Side-chain replacements in a minibinder against a DUF952 domain-containing protein

The target was a DUF952 domain-containing protein, with the sequence: MSIILHIARRQDWEASVPYGYYEPDSLDTDGFIHCSTIGQTVDIANQFYANQQDLVLLCIDKYQTEAEVKYEVPACAGDEWAGSLFPRIYGPLNLSAVVLVVEFVPGEDGMFKLPAEIGWLIASLN

The starting 63-residue minibinder was: SAYERMAANVAQAMEAVRQGRLGDLEAALRAYEEAGKDLKGDRRYQNQHQYIKNMLKVLRAMQ

Predicted complex (target, then binder):
Amino acid sequence: MSIILHIARRQDWEASVPYGYYEPDSLDTDGFIHCSTIGQTVDIANQFYANQQDLVLLCIDKYQTEAEVKYEVPACAGDEWAGSLFPRIYGPLNLSAVVLVVEFVPGEDGMFKLPAEIGWLIASLN
Amino acid sequence: SAYERMAANVAQAMEAVRQGRLGDLEAALRAYEEAGKDLKGDRRYQNQHQYIKNMLKVLRAMQ
């Protein structure tokens, strides 16, 4: 699967568009952009982003990124993520690699679910 | 400036996708290409242009 996902604040994504590259603060603090697979994203969102509003999912074709993508075990993910590999982008994200951006809003219970558009994106790639 | 017009057209493209309006997305792409016609070698143009085309591909598949 060529698609990896990034949870971004809408304002940060929109501010990046005029420059053609997305450069979140994690590039400075951690050295990379935090991503997840389609299968990981909802659980990560519910663990770390619960009740947060104004988020978007960036759907990224990892084969179109200018920066290197590595799959690594997160240092601070706790026992439930031990040994799980998460995608990381080691540099600015060129907008040309972003194939879809969808709103990522929690339901009434404050919990996220995978947006239907992700299923549609996967189907369109086949 | 050309960059300002390019940014405005990318914003219009993003709105067209959010609304599901294929014709508006196609119009935004044409306006973007006109605004950046002398900047095709520029990395900002290349990244924004391809991003709009990525959105168009997905929106067409959803119709």

All structures were computer models, and the effects on binding were predicted from them rather than measured.

The first design, L39E, was expected to help and became the parent sequence. Neither leucine nor glutamate at this binder loop position made lasting contact with the target, and binder Asn47 lost its hydrogen bond to target Tyr21. The contacts therefore did not explain the gain.

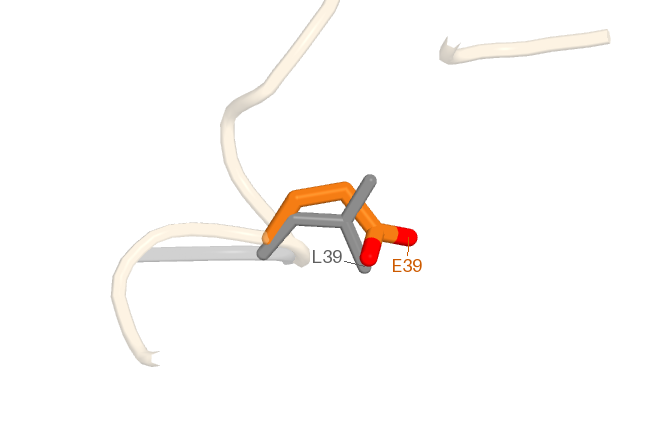
The L39E replacement, with the old side chain in gray and the new one in orange; target residues, blue in the close-ups, are too distant to be drawn here. Throughout, dashed lines are the polar contacts of just the one model drawn; the discussion ignores those that don't recur across predictions.

H49K, in binder helix 3, was expected to hurt greatly and was dropped. His49 had not consistently touched the target, yet the lysine variant could not be docked reliably. An indirect effect on the helix was possible, but no lost contact accounted for the result.

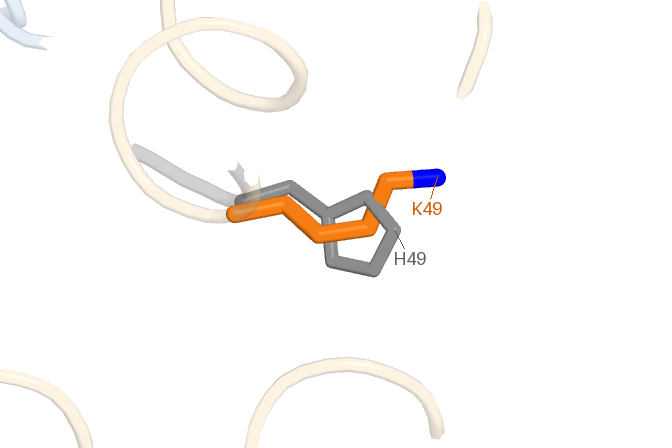
The H49K replacement, with no target residue near enough to be drawn.

N54W + V58L was also expected to hurt severely, and was discarded. In helix 3, Asn54 had hydrogen-bonded to the backbone of target Ser96 and Val98 and rested against Val99, while Val58 had grazed Val99, Leu100 and Leu121. The variant had no trustworthy binding mode. Bulky tryptophan may have been unable to reproduce the amide's bonds, although the two replacements were not separated.

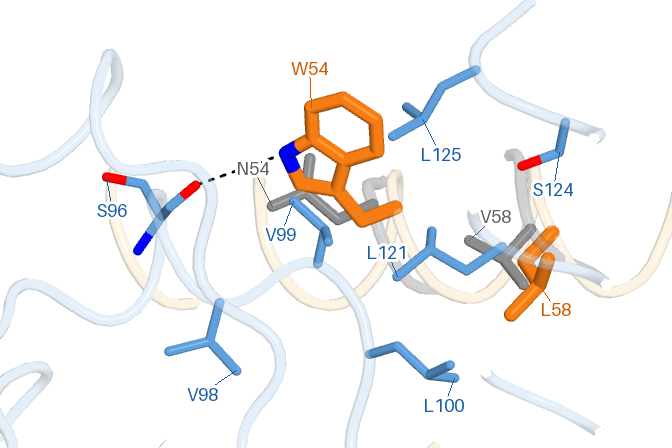
N54W + V58L near target Ser96, Val98, Val99, Leu100 and Leu121.

A7M + Q48T was expected to help substantially and gave the new parent sequence. In helix 1, Met7 lay against target Pro18, which alanine had only brushed. In helix 3, Gln48 had hydrogen-bonded to the backbone of target Val17 and Pro18; Thr48 bonded to that of Val17 and Gly20 and also nestled against Val17. Binder Tyr3, Val10 and Met14 gained contacts with target Tyr19, Pro18 and Glu14, respectively, while binder Asn47 and Asn54 lost some packing. The shorter threonine may have let the binder sit closer, but this design alone could not apportion the credit.

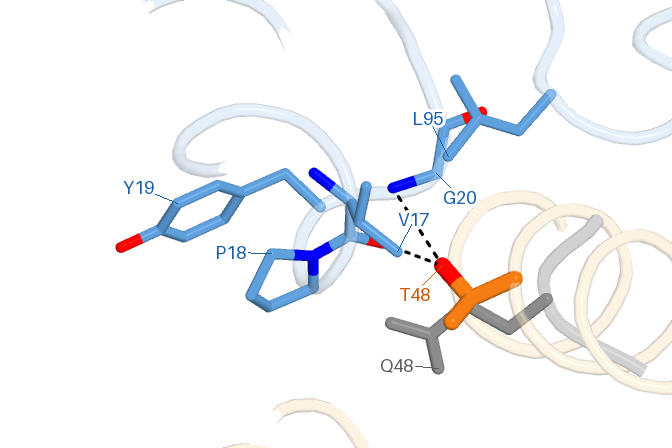
The Q48T replacement beside target Val17, Pro18, Tyr19 and Gly20.

Y3R + M62R was expected to help, and both replacements were carried forward. Tyr3 in helix 1 had packed against and hydrogen-bonded to target Tyr19, which Arg3 scarcely reached. At the end of helix 3, Arg62 lay against target Trp120, as methionine had. Arginine can pair favorably with an aromatic ring, but no new contact appeared and the source of the gain remained uncertain.

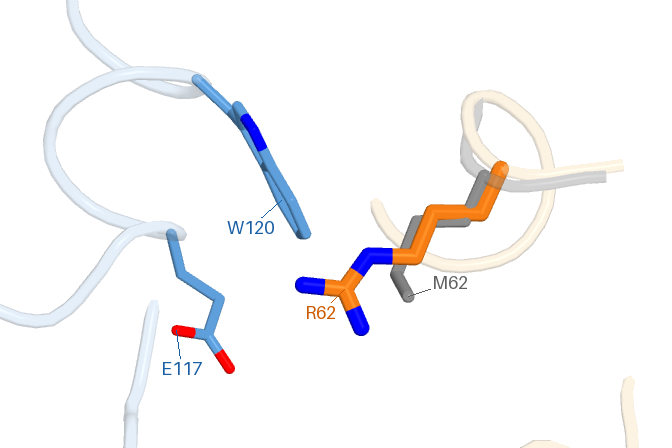
The M62R replacement near target Glu117 and Trp120.

V58I was expected to make little difference, so the parent sequence stayed. Both valine and isoleucine met Leu100 on the target's strand. This helix 3 site apparently accommodated either branched hydrophobic residue, with nothing gained from the extra carbon.

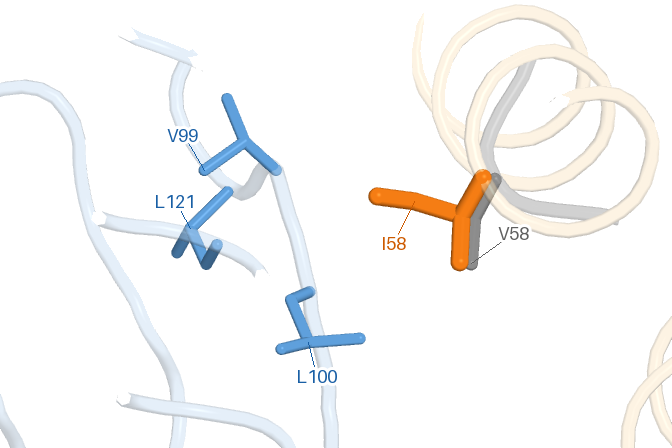
The V58I replacement near target Val99, Leu100 and Leu121.

With N47K + Y51R, the replacements were expected to hurt badly and were not kept. Both positions lay in the middle of helix 3. Asn47 had hydrogen-bonded to the target's Gly20 backbone, Tyr21 and Ser96, and Tyr51 had sat among target Trp13, Val17, Leu95, Val98 and Val101. No dependable complex was obtained. Long cationic side chains probably suited neither the compact polar site nor the hydrophobic patch, though their separate costs were unknown.

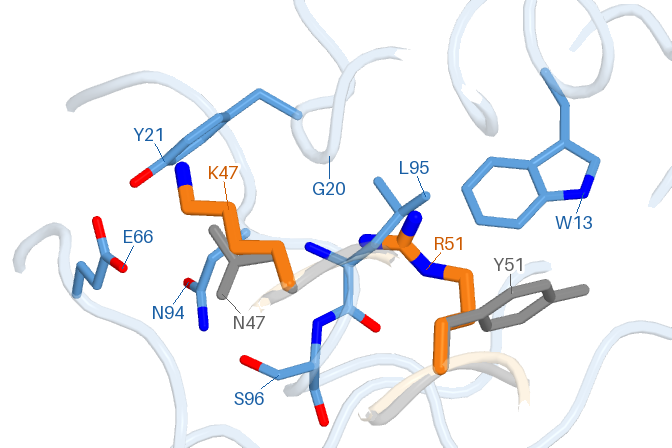
N47K + Y51R laid onto the earlier design's pose, near target Trp13, Gly20, Tyr21, Leu95 and Ser96.

M55Y + R62N was expected to hurt considerably and was set aside. Met55 in helix 3 had covered target Val99 and Leu100; tyrosine instead met Leu100 and Val101 and hydrogen-bonded to the Val101 backbone. Asn62 lost the contact with target Trp120 that both arginine and methionine had made, presumably because it was too short. That loss or a poorer fit of the ring at position 55 could have outweighed the new bond.

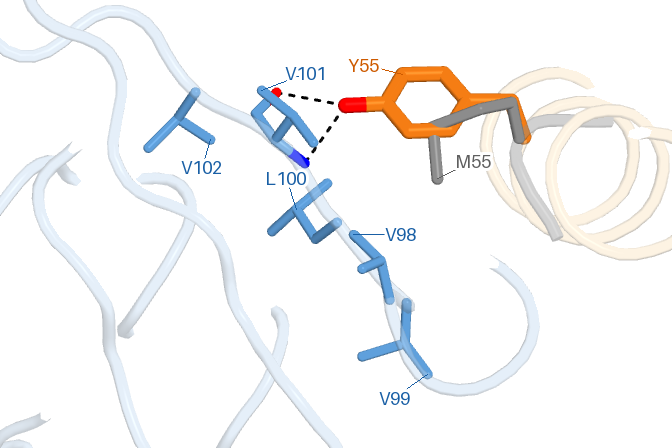
The M55Y replacement beside target Val99, Leu100 and Val101.

M7L + M14H, both in helix 1, was expected to hurt markedly, and the parent sequence was retained. Leu7 preserved the contact with target Pro18. Met14 had lain against target Glu14 and Val17, whereas histidine only skimmed Trp13. The salt bridge from binder Arg18 to target Glu14 and some packing by binder Val10 and Arg44 disappeared, although helix 3 gained contacts elsewhere. The binder seemed to have shifted, but neither replacement could be singled out.

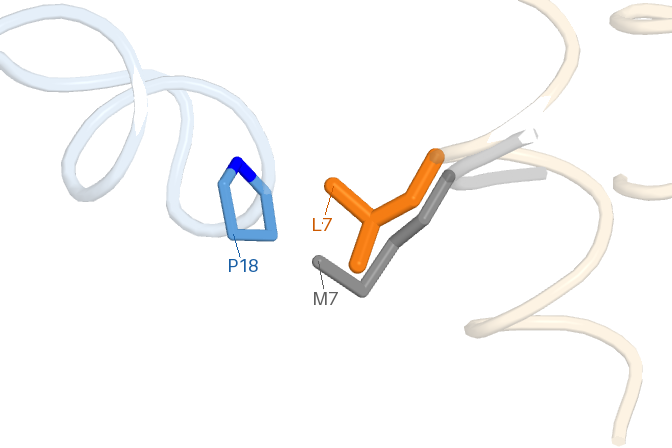
The M7L replacement beside target Pro18, with the old binder laid onto the new pose.

N54D was expected to hurt and was not adopted. The hydrogen bonds from Asn54 to the backbone of target Ser96 and Val98 gave way to marginal contact. Aspartate is nearly the same size but lacks the amide NH2, suggesting that this site needed a donor for backbone carbonyls, which a negative charge would repel.

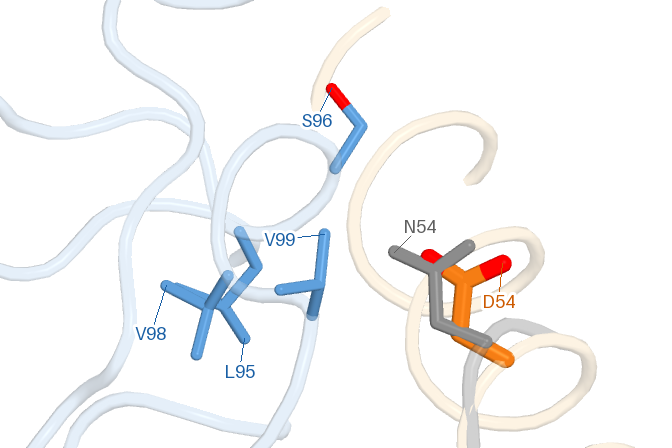
The N54D replacement near target Leu95, Ser96, Val98 and Val99.

R3E was expected to have essentially no effect, leaving the parent sequence in place. Arg3 had only grazed target Tyr19, and glutamate made no persistent contact. Tolerance of a charge reversal suggested that the start of helix 1 contributed little to the interface.

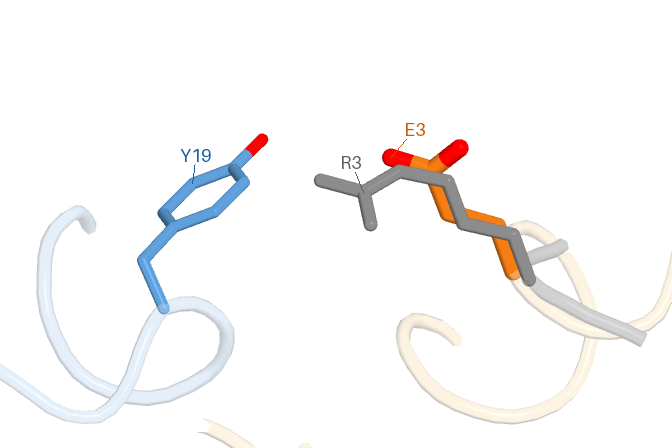
The R3E replacement near target Tyr19.

A design carrying N47I + T48Y was expected to hurt greatly and was dropped. Ile47 touched target Gly20, Tyr21, Leu95 and Ser96 but could not form the hydrogen bonds of asparagine. Tyr48 bonded to the backbone of target Val17, Pro18 and Gly20, yet binder Val10 lost target Val17 and Pro18, and binder Met14 lost target Glu14. Unsatisfied polar groups around position 47, displacement of helix 1 by the large ring, or both may have been responsible.

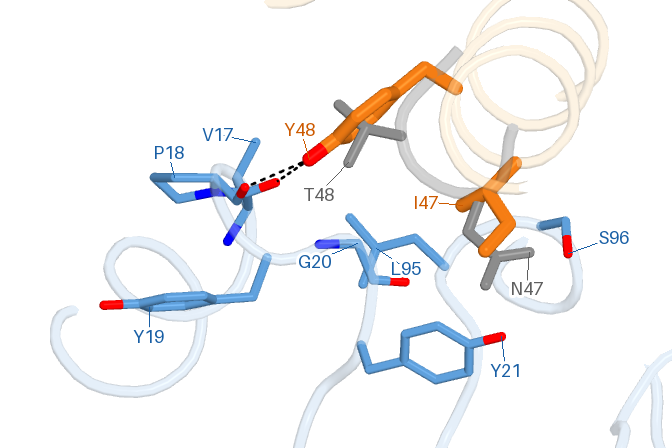
N47I + T48Y beside target Val17, Pro18, Gly20, Tyr21, Leu95 and Ser96.

R44Q + T48L was expected to hurt to a similarly large degree and was discarded. Arg44 in helix 3 had lain against target Tyr19 and Tyr21; glutamine kept Tyr19 and bonded to the Pro18 backbone. Leu48 touched target Val17 and Gly20 but had no hydroxyl to bond to their backbone. Binder Val10 again lost target Val17 and Pro18, consistent with a need for a small polar residue at position 48, although that replacement was not isolated.

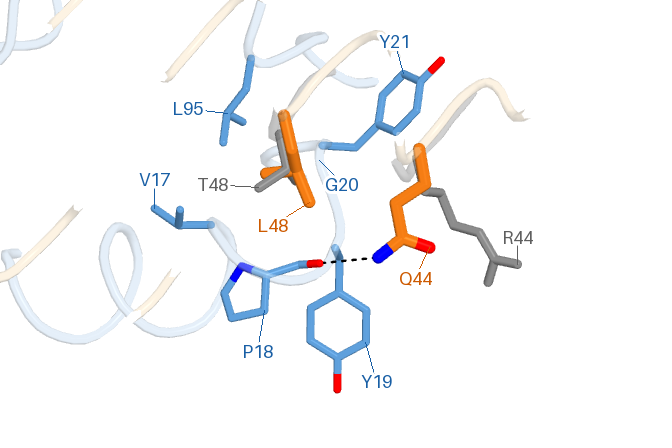
R44Q + T48L beside target Val17, Pro18, Tyr19, Gly20 and Tyr21.

R18P + Q50N was expected to hurt, so it was not carried forward. Proline at binder position 18 removed the salt bridge to target Glu14 and may also have distorted helix 1, since it lacks a backbone NH. In helix 3, Asn50 kept the contact that glutamine had made with target Ser96. Proline was thus the likelier cause, though it was not tested alone.

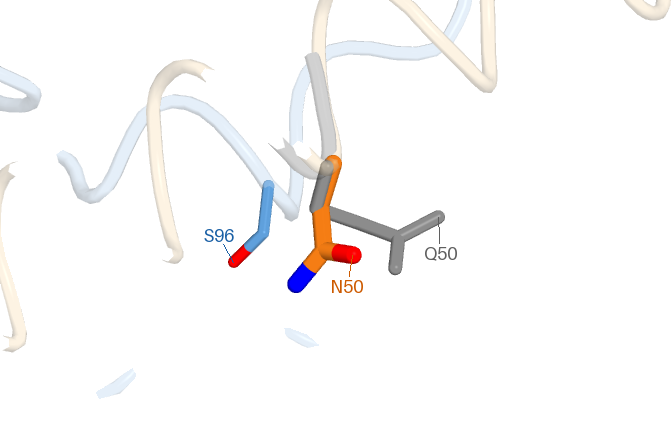
The Q50N replacement beside target Ser96.

R3M + R44V was expected to neither help nor hurt appreciably, and the parent sequence stood. Met3 made fuller contact with target Tyr19 than arginine had, while Val44 still met both Tyr19 and Tyr21. Position 44 apparently supplied nonpolar surface to these rings and did not require a charge, unless the two replacements offset each other.

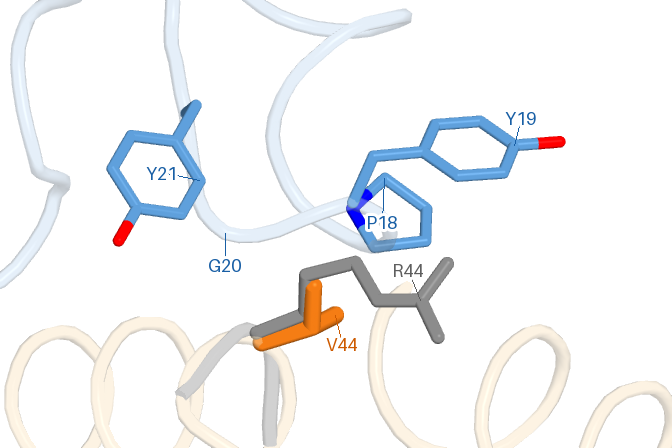
The R44V replacement near target Pro18, Tyr19, Gly20 and Tyr21.

The reversion M7A was expected to change little, and Met7 was retained. Alanine gave up the contact with target Pro18 at no clear cost. This suggested that Q48T had provided most of the earlier gain from A7M + Q48T, although the surrounding sequence had since changed.

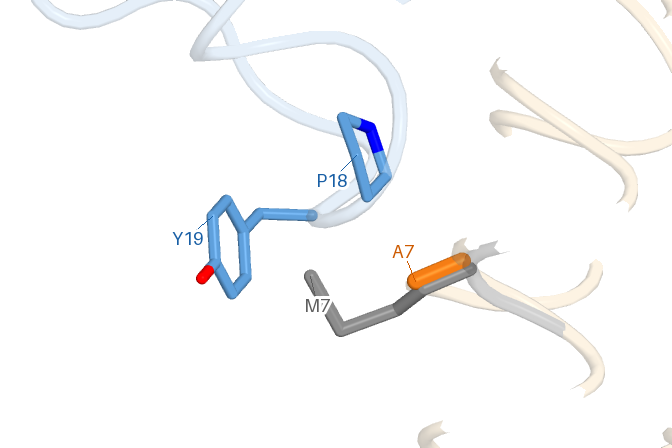
The M7A replacement near target Pro18 and Tyr19.

Y51L was expected to hurt and was set aside. Leucine still met target Trp13, Leu95 and Val98 but no longer reached Val17 or Val101. Binder Met14 traded target Glu14 and Val17 for Trp13 and Val101, and binder Val10 lost target Pro18. Hydrophobicity alone seemed insufficient, probably because the larger aromatic ring was needed to span the patch.

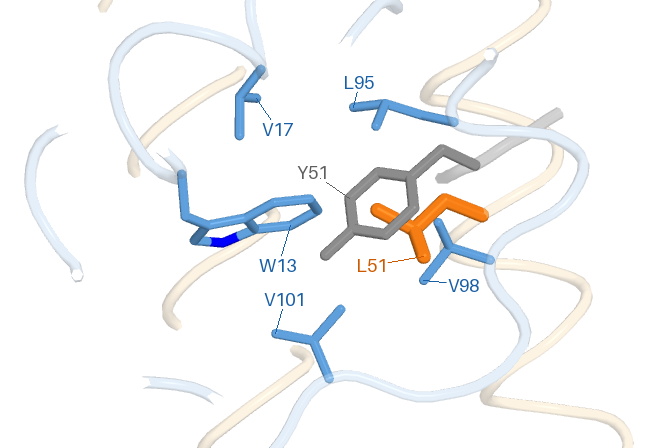
The Y51L replacement among target Trp13, Val17, Leu95, Val98 and Val101.

For M14E + R43K, the replacements were expected to leave binding about the same and were not adopted. The new binder glutamate hydrogen-bonded to target Trp13 instead of packing against target Glu14 and Val17. Lys43 in helix 3 preserved the salt bridge to target Glu66 and added contact with Tyr21. Binder Arg18 lost its salt bridge and Val10 and Arg44 lost some packing, while Asn47 and Asn54 gained contacts. These exchanges may have balanced, so methionine at position 14 did not appear essential.

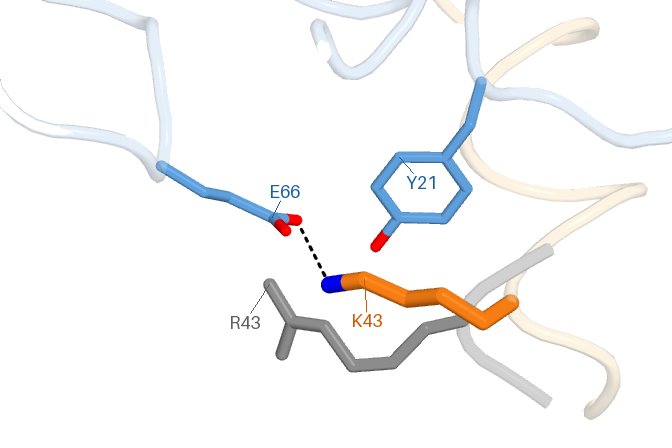
The R43K replacement beside target Tyr21 and Glu66.

N47I + M55D was expected to hurt severely and was dropped. The variant could not be placed reliably on the target. Isoleucine again removed the hydrogen-bonding amide at position 47, and aspartate put a charge where Met55 had covered target Val99 and Leu100. Ile47 had still allowed a modelled complex when paired with Tyr48, so Asp55 may have added to the damage.

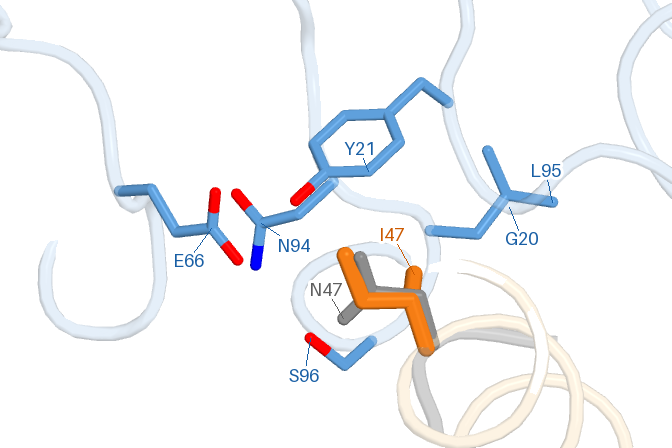
The N47I replacement laid onto the earlier design's pose, near target Gly20, Tyr21, Asn94, Leu95 and Ser96.

The best design overall carried Y3R + A7M + L39E + Q48T + M62R. It had a confidently modelled interface and was predicted to bind far better than the starting minibinder. Its sequence was: SARERMMANVAQAMEAVRQGRLGDLEAALRAYEEAGKDEKGDRRYQNTHQYIKNMLKVLRARQ

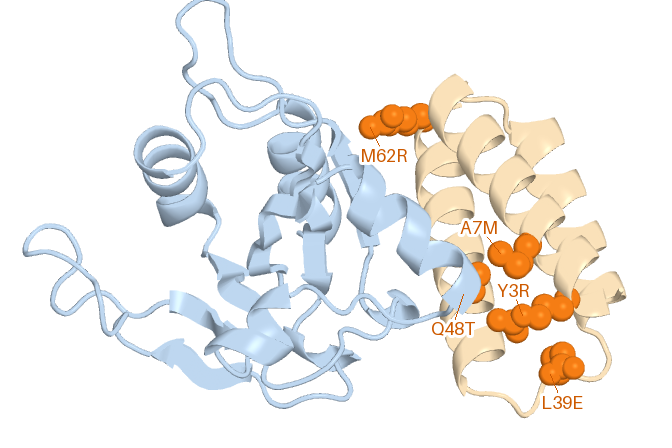
The final complex, with the target in pale blue, the binder in pale orange and the side chains that differ from the start as orange spheres.

Overall, the predictions favored an interface carried by binder helix 3, with hydrogen bonds to the target backbone flanking an aromatic anchor. They favored tyrosine at position 51 for the hydrophobic patch around target Trp13 and Leu95, and small, polar threonine at 48 for the Val17 and Gly20 backbone. Asparagine was preferred at 54 for the Ser96 and Val98 backbone, and at 47 for Gly20, Tyr21 and Ser96, although position 47 was only varied in pairs. Methionine at 55 and valine or isoleucine at 58 suited the target's hydrophobic strand, and a long side chain at 62 reached Trp120. At the margins, Arg18 and a basic residue at 43 paired with target Glu14 and Glu66, Val10 met target Val17 and Pro18, and positions 3, 7 and 44 allowed some variety.

The predictions disfavored aspartate at 54, leucine at 51 and, for reasons the contacts did not show, lysine at 49. On the weaker evidence of paired replacements, they also argued against proline at 18, histidine at 14, losing the amide at 47, bulky residues at 48 or 54, tyrosine at 55, a short residue at 62, and charges against the hydrophobic surfaces at 51 and 55.